# Interface mutations in a minibinder against an SGNH/GDSL hydrolase

The target was an SGNH/GDSL hydrolase family protein.

Target sequence: MRFYAILLSFCLLLACNKNTEQAMINTSAAKNGDALTYLALGDSYTIGESVAQKESFPYQLVSKLKAQKINVAVNPKIIAKTGWTTDELQTAIKTENITQNYDIVTLLIGVNNQYRGYSVTTYRTEFKALLQTAINFAGKNKKHVFVVSIPDWGVTPFGKGSGRNIQAISSEIDAFNAINKEETLAAGLSYTDITTASRNAATDASLIATDGLHPSDKMYAEWAAKVAHAVAEAFR

Starting minibinder sequence: RKLSPRIQRLIERLGRKFYRLAKAAGKDKKKLAEAMEQFNKDAQKIMAEFNRERDRDGLDMTDGEAFFEMLDVYLAGLRRARNE

Predicted complex (target, then binder):
């Protein structure tokens, strides 16, 4: 690691003086300015458990951005897995050893922390660390980080059959989302509320996938539309 | 911290059964509502059985730990049915 870091730094110093480095940066931006890159961070609600990949939230977001003539790469980079908590996502990100930046970063995480009964204190600390990680991936451009609230799984068939109090689940989801909103806004980042819309699954079975728990393609389309609006505003 | 093999099997079967019923219902709202009602009945019976085992055996599991394990087993059953 240190040898490669030293060698890379040495090559940059030899190849790029102040004027050359600025010209190379400007030339690279011009050559690569056609397609925005997108990193999606999360869990099952990002990987698209029980729906096809093209129906998942990140892929539907790409599709909606392209429909608005925002030139985003067709394949988002996705770091997400069903069941991941905030700490598991952070560990997975570190294991990926990604060194590039992205033009768009979404973060949708925390439902599994609620499932597992995380203390709100531990959750807040880990969520803030993920916000900073997302900011760094956006090249420290806070306008290009888009945090998405967690949905209310208590209204789903799985939630109703769980034996848990549906109102207690709803209140806990609101408490975790209050943390997400507070810390997101305090960091100067975009916050999109999909939680209210997710509660429509209480009366609309078409919003739930065939697992009785996770969103269908139709619900992900609704989420993607809301986030696409936020992204389009940030890139105007 | 682990669910008994008996409870795991019941939850796995719940996931497989619901997937098949929901897939067979497709966009038919009446059949989908029937699948959801059957899921709720089956789930309530499994939860009652789990609670009897927990009380009998003195299992040291929080509600959050129990639900997380149940969700994991349930999704495994669904994925298995989807891949059949």
């Amino acid at each position: 690691m240190r040898f490669y870091a030293i060698l890379l730094s040495f090559c940059l110093l030899l190849a790029c003086n102040k004027n050359t480095e600025q010209a190379m940066i400007n030339t690279s931006a011009a050559k690569n300015g056609d397609a925005l890159t997108y990193l999606a961070l999360g869990d099952s609600y990002t990987i698209g458990e029980s729906v096809a990949q093209k129906e998942s939230f990140p892929y539907q977001l790409v599709s909606k951005l392209k429909a608005q003539k925002i030139n985003v790469a067709v394949n988002p980079k996705i770091i997400a897995k069903t069941g991941w908590t905030t700490d598991e996502l952070q560990t997975a990100i570190k294991t990926e050893n990604i060194t590039q930046n992205y033009d768009i970063v979404t973060l949708l995480i925390g439902v599994n922390n609620q499932y597992r009964g995380y203390s709100v204190t531990t959750y807040r600390t880990e969520f803030k660390a993920l916000l900073q990680t997302a900011i760094n991936f956006a090249g420290k451009n806070k306008k290009h980080v888009f945090v998405v609230s967690i949905p209310d799984w208590g209204v789903t068939p799985f939630g109703k059959g769980s034996g848990r109090n549906i109102q207690a689940i709803s209140s806990e989801i609101d408490a975790f989302n209050a943390i997400n909103k507070e810390e997101t806004l305090a960091a100067g980042l975009s916050y999109t509320d999909i939680t209210t819309a997710s509660r429509n699954a209480a009366t609309d079975a078409s919003l739930i996938a065939t697992d009785g728990l996770h969103p269908s393609d139709k619900m992900y389309a609704e989420w993607a539309a809301k986030v696409a609006h936020a992204v389009a505003e940030a890139f105007r | 911290r682990k669910l008994s093999p008996r409870i795991q099997r019941l939850i796995e079967r719940l996931g497989r059964k619901f997937y098949r019923l929901a897939k067979a219902a497709g966009k038919d709202k009446k059949k989908l509502a029937e699948a959801m009602e059957q899921f709720n009945k089956d789930a309530q019976k499994i939860m009652a059985e789990f609670n009897r085992e927990r009380d009998r055996d003195g299992l040291d599991m929080t509600d959050g730990e129990a639900f997380f394990e149940m969700l994991d087993v349930y999704l495994a059953g669904l994925r298995r049915a989807r891949n059949e």

All structures and effects on binding were computational predictions, and none was measured.

## Round 1: F18N and L75T

Together, the binder mutations F18N and L75T weakened predicted binding, so the starting design remained the current lead. Phe18, in helix 1, had rested against the target's Thr210, Asp211 and Gly212, and Leu75, in helix 3, against Asp211 and His214 of the same loop. The variant could not be placed reliably on the target. Smaller, polar side chains probably covered this loop less well, although their separate effects were unknown.

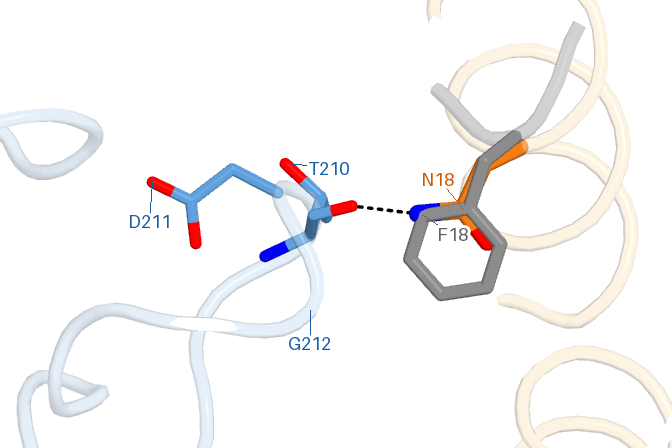
F18N beside target Thr210, Asp211 and Gly212, with the old side chain in gray, the new one in orange and target residues in blue. Dashes in these pictures mark polar contacts in a single prediction; the discussion ignores those that don't recur across predictions.

## Round 2: Y74K

Predicted binding was much weaker with Y74K, which was discarded. In helix 3, Tyr74 had touched target Phe158 and Asp211 and hydrogen-bonded to the Asp211 backbone. No dependable binding geometry emerged with lysine, suggesting that a flexible, charged chain could not replace a ring that both packed and positioned a hydroxyl group.

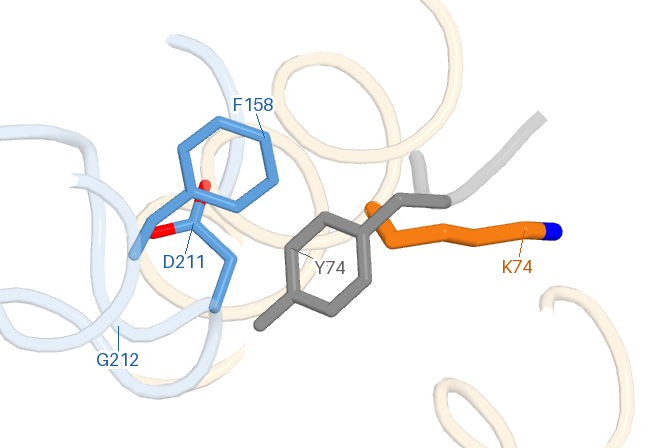
Y74K superimposed on the earlier design's pose, near target Phe158, Asp211 and Gly212.

## Round 3: F67H

F67H strengthened predicted binding, and the variant became the current lead. The helix 3 phenylalanine had lain against target Ser162 and Arg164. Histidine kept the Arg164 contact, hydrogen-bonded to the Ser162 backbone, and engaged target Tyr115 through packing and a hydrogen bond from its own backbone. The binder's neighbouring Phe68 also reached Tyr115. A ring capable of hydrogen bonding appeared to suit this partly polar site.

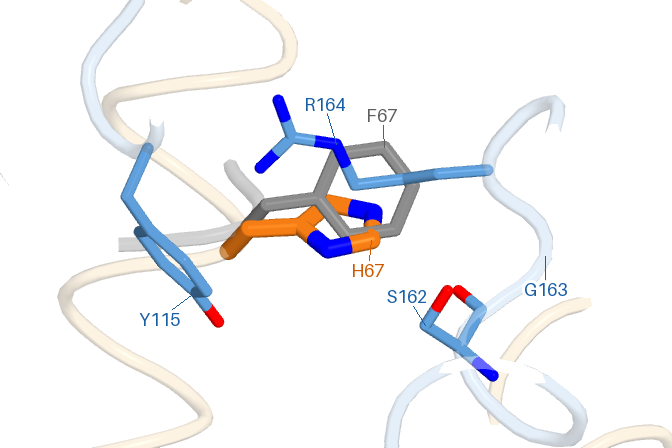
F67H with target Tyr115, Ser162, Gly163 and Arg164.

## Round 4: F68D and L75N

Combining F68D with L75N made predicted binding far weaker, and neither was kept. Phe68 had contacted target Tyr115 and Arg116, while Leu75, two turns along helix 3, had met target Asp211 and His214. The variant's position was uncertain, plausibly because the helix had lost hydrophobic surface at both sites.

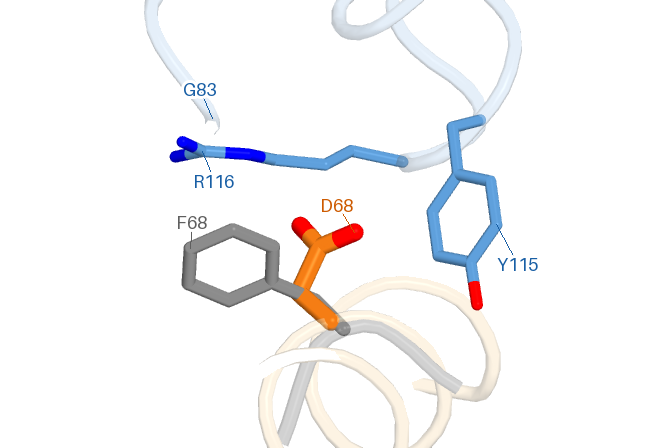
F68D overlaid on the earlier design's pose, beside target Gly83, Tyr115 and Arg116.

## Round 5: G77A and L78Y

The helix 3 pair G77A and L78Y gave stronger predicted binding and was carried forward. Leu78 had simply leaned on target Asp211. Tyrosine packed against target Thr210 and Asp211 and hydrogen-bonded to both backbones and the threonine side chain. Position 77 made no lasting target contact before or after, although alanine generally stabilizes a helix relative to glycine. Either mutation could therefore have contributed.

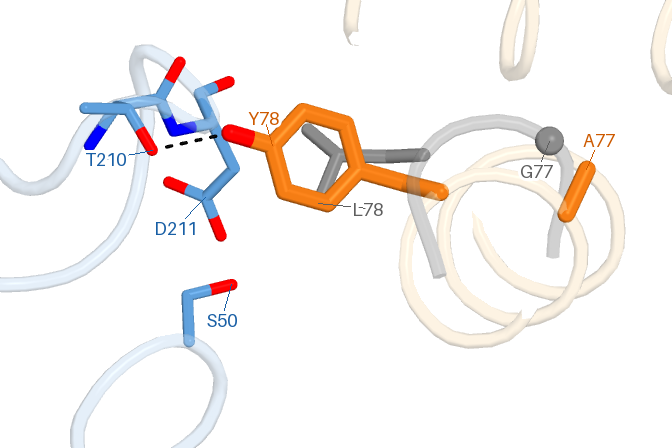
L78Y and G77A with target Ser50, Thr210 and Asp211.

## Round 6: M36K

With M36K, predicted binding became much weaker, and the current lead stood. In helix 2, Met36 had contacted target Pro157 and Gly212, whereas lysine touched Pro157 and Ala205. Hydrogen bonds also disappeared between binder Gln44 and the target's Gly161 backbone, and between binder Glu65 and target Tyr118. Lysine may have brought a charge into the interface without finding a polar partner.

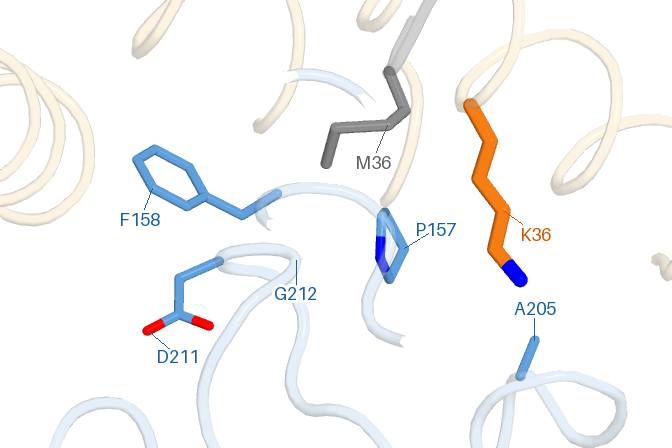
M36K among target Pro157, Phe158, Ala205, Asp211 and Gly212.

## Round 7: F39E and F68K

F39E and F68K jointly weakened predicted binding by a wide margin and were dropped. Phe39, in helix 2, had sat against target Phe158, and Phe68 against target Gly83, Tyr115 and Arg116. With both rings replaced by charged groups, the complex could not be modelled with confidence. Lost aromatic packing was a likely cause, at either site or both.

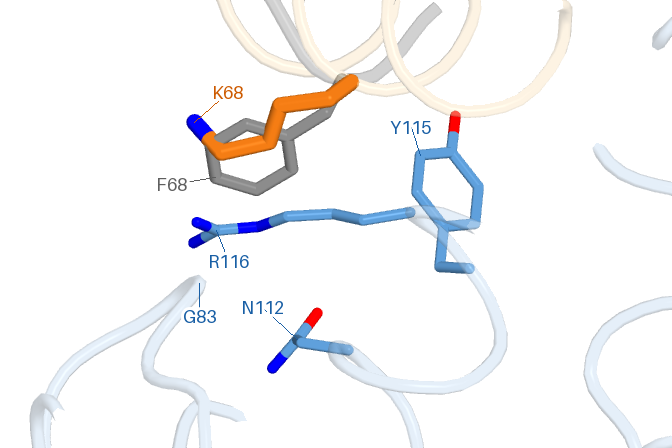
F68K with target Gly83, Asn112, Tyr115 and Arg116.

## Round 8: G64N and L71A

The variant carrying G64N and L71A in helix 3 was predicted to bind far more weakly and was set aside. Leu71 had spanned target Tyr115, Phe158 and Leu213, but alanine reached only Phe158, and the binder shifted position. Residue 64 merely grazed the target in either form. This pointed to an underfilled hydrophobic patch, although L71A was not tested alone.

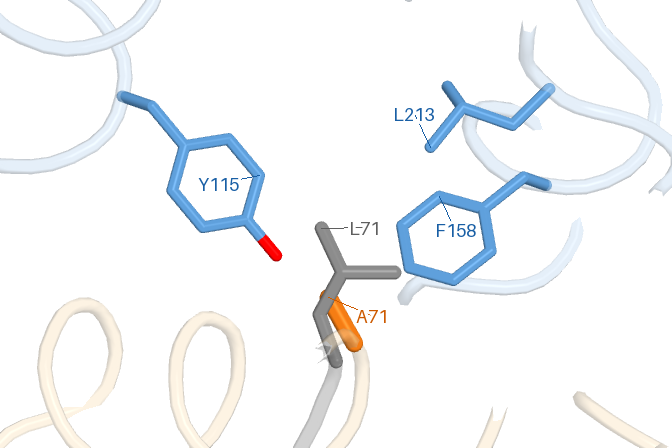
L71A facing target Tyr115, Phe158 and Leu213.

## Round 9: F68D and L75Y

Pairing F68D with L75Y led to much weaker predicted binding, leaving the current lead in place. Phe68 had covered target Gly83, Tyr115 and Arg116, and Leu75 had touched target His214. The variant had no reliable placement from which to read new contacts. Any attraction between aspartate and target Arg116 was apparently too little to offset the changes.

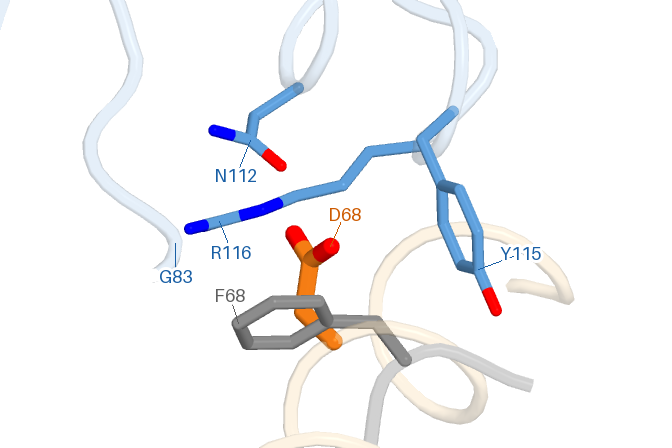
F68D mapped onto the earlier design's pose, with target Gly83, Asn112, Tyr115 and Arg116.

## Round 10: A22R and G64S

After A22R and G64S, predicted binding was far weaker, and both were rejected. The original residues, in helices 1 and 3, had only brushed the target. Arg22 now met target Thr210 and hydrogen-bonded to the Ile208 backbone, while Ser64 touched target Arg116. However, binder Gln44 and Glu65 lost the same hydrogen bonds as in round 6. Added bulk may have gained local contacts at the expense of the overall fit.

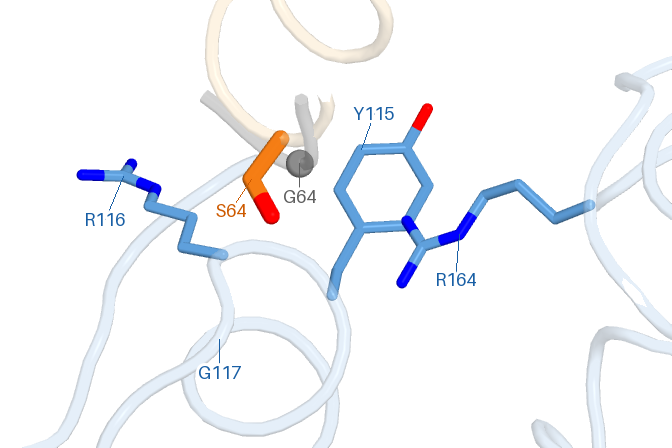
G64S near target Tyr115, Arg116, Gly117 and Arg164.

## Round 11: L75Y and R82Q

L75Y with R82Q weakened predicted binding and was not retained. Where Leu75 had contacted target His214, tyrosine also reached Glu49, Asp211 and Leu213, hydrogen-bonding to Asp211 and His214. Near the end of helix 3, however, Gln82 lost arginine's hold on target Ser50. Binder Leu71 also parted from Leu213, and binder Tyr74 and Tyr78 lost hydrogen bonds to that loop's backbone. The larger ring may have unsettled its neighbours, but R82Q could also have been responsible.

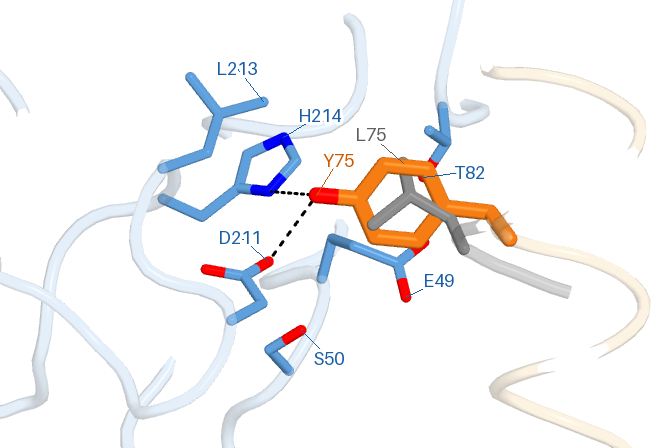
L75Y with target Glu49, Ser50, Thr82, Asp211, Leu213 and His214.

## Round 12: K29R

K29R produced stronger predicted binding and entered the current lead. Lys29, in helix 2, had lacked a persistent target contact, whereas arginine lay against target Ala205. Its broad guanidinium group may have offered more packing surface. Since binder Arg82 simultaneously lost its contacts with target Ser50, the structure explained the gain only in part.

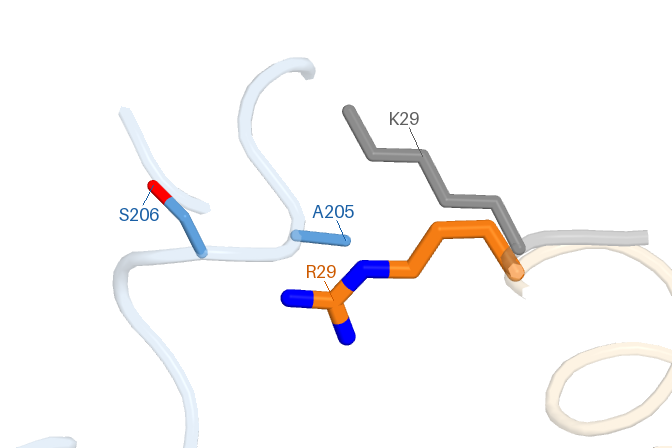
K29R beside target Ala205 and Ser206.

## Round 13: N40M and H67I

Introducing N40M and H67I greatly weakened predicted binding, so the current lead was unchanged. In helix 2, residue 40 exchanged its contact with target Gly161 for one with Lys160. His67 had by now been hydrogen-bonding to target Tyr115 and Arg164; isoleucine touched both but bonded to neither. This round alone could not apportion the loss.

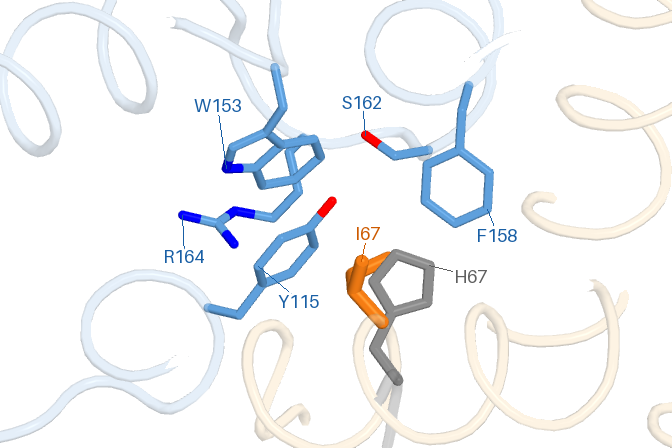
H67I with target Tyr115, Trp153, Phe158, Ser162 and Arg164.

## Round 14: H67I

On its own, H67I also made predicted binding much weaker and was discarded, showing that a large loss did not require N40M. Isoleucine packed against target Tyr115, Phe158, Ser162 and Arg164 without histidine's hydrogen bonds. Binder Gln44 and Thr62 also lost bonds to the backbones of target Gly161 and Arg116, respectively. Histidine's advantage over both phenylalanine and isoleucine suggested that polarity mattered here.

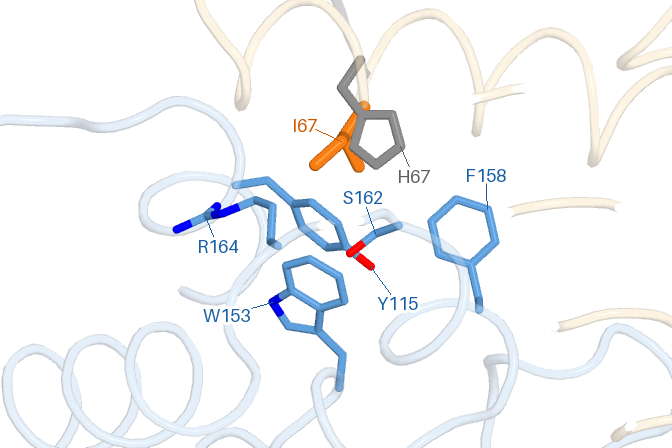
H67I among target Tyr115, Trp153, Phe158, Ser162 and Arg164.

## Round 15: M36R

M36R left predicted binding essentially unchanged, and methionine was retained. Met36 had contacted target Pro157 and Phe158 in the current lead. Arginine kept the Pro157 contact and hydrogen-bonded to the target's Asp211 backbone, while binder His67 lost its bond to target Arg164. Positive charge alone thus seemed not to explain round 6: arginine found a polar partner that lysine, in an earlier lead, had lacked.

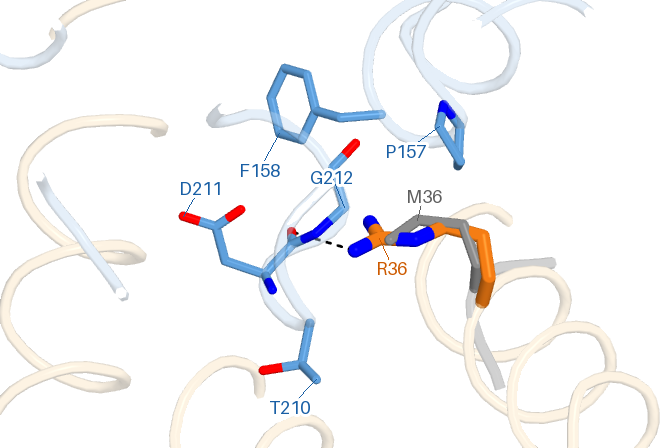
M36R with target Pro157, Phe158, Thr210, Asp211 and Gly212.

## Round 16: A22V and Q44R

With A22V and Q44R, predicted binding grew stronger, and both were kept. In helix 2, Arg44 preserved glutamine's hydrogen bond to the target's Gly161 backbone and extended over Ser162 and Gly163. Binder Asn40 gained hydrogen bonds to the backbones of target Phe158 and Gly161. Ala22 had skimmed target Thr210, whereas valine made no consistent contact. Q44R was the likelier contributor, but its effect was not isolated.

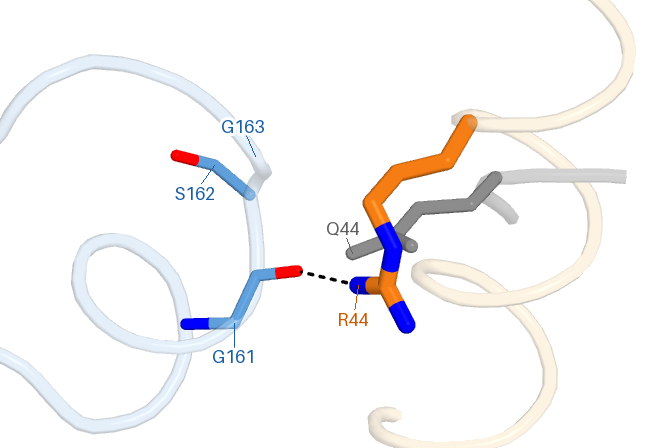
Q44R alongside target Gly161, Ser162 and Gly163.

## The final design and the target's preferences

The best design combined A22V, K29R, Q44R, F67H, G77A and L78Y. Its predicted binding was far stronger than that of the starting design, and its interface was modelled with confidence.

Final sequence: RKLSPRIQRLIERLGRKFYRLVKAAGKDRKKLAEAMEQFNKDARKIMAEFNRERDRDGLDMTDGEAHFEMLDVYLAAYRRARNE

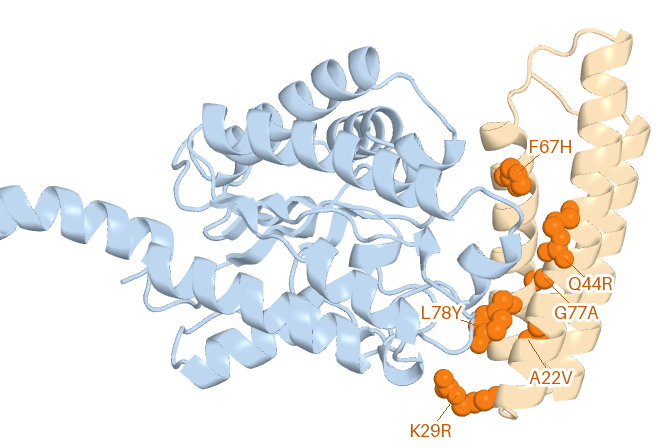
The final complex, with the target in pale blue, the binder in pale orange and side chains that differ from the start as orange spheres.

The predictions favored a hydrophobic, largely aromatic binder core. Leu71 bridged target Tyr115, Phe158 and Leu213, Phe68 covered target Gly83, Tyr115 and Arg116, and Leu75 met target His214. From helix 2, Met36 and Phe39 covered the target's Pro157–Phe158 patch.

Beside this core, they favored rings able to hydrogen-bond: tyrosines at binder positions 74 and 78 for the target's Thr210–Asp211 loop, and histidine at 67 against target Tyr115 and Arg164, although that histidine showed only packing in the final complex. Polar side chains suited the rim, with binder Asn40 and Arg44 along the target backbone around Gly161, Arg29 now against target Thr210, and the unvaried Glu65 and Arg79 paired with target Tyr118 and Glu49, respectively.

The clearest substitutions to avoid in the binder were lysine at 36 or 74 and isoleucine at 67. On the less direct evidence of paired mutations, the predictions also disfavored polar or charged replacements for Phe18, Phe39 and Phe68, shortening Leu71, replacing Leu75 and enlarging Gly64. Several variants gained local contacts yet had weaker predicted binding, so a new contact needed to be weighed against what was lost elsewhere.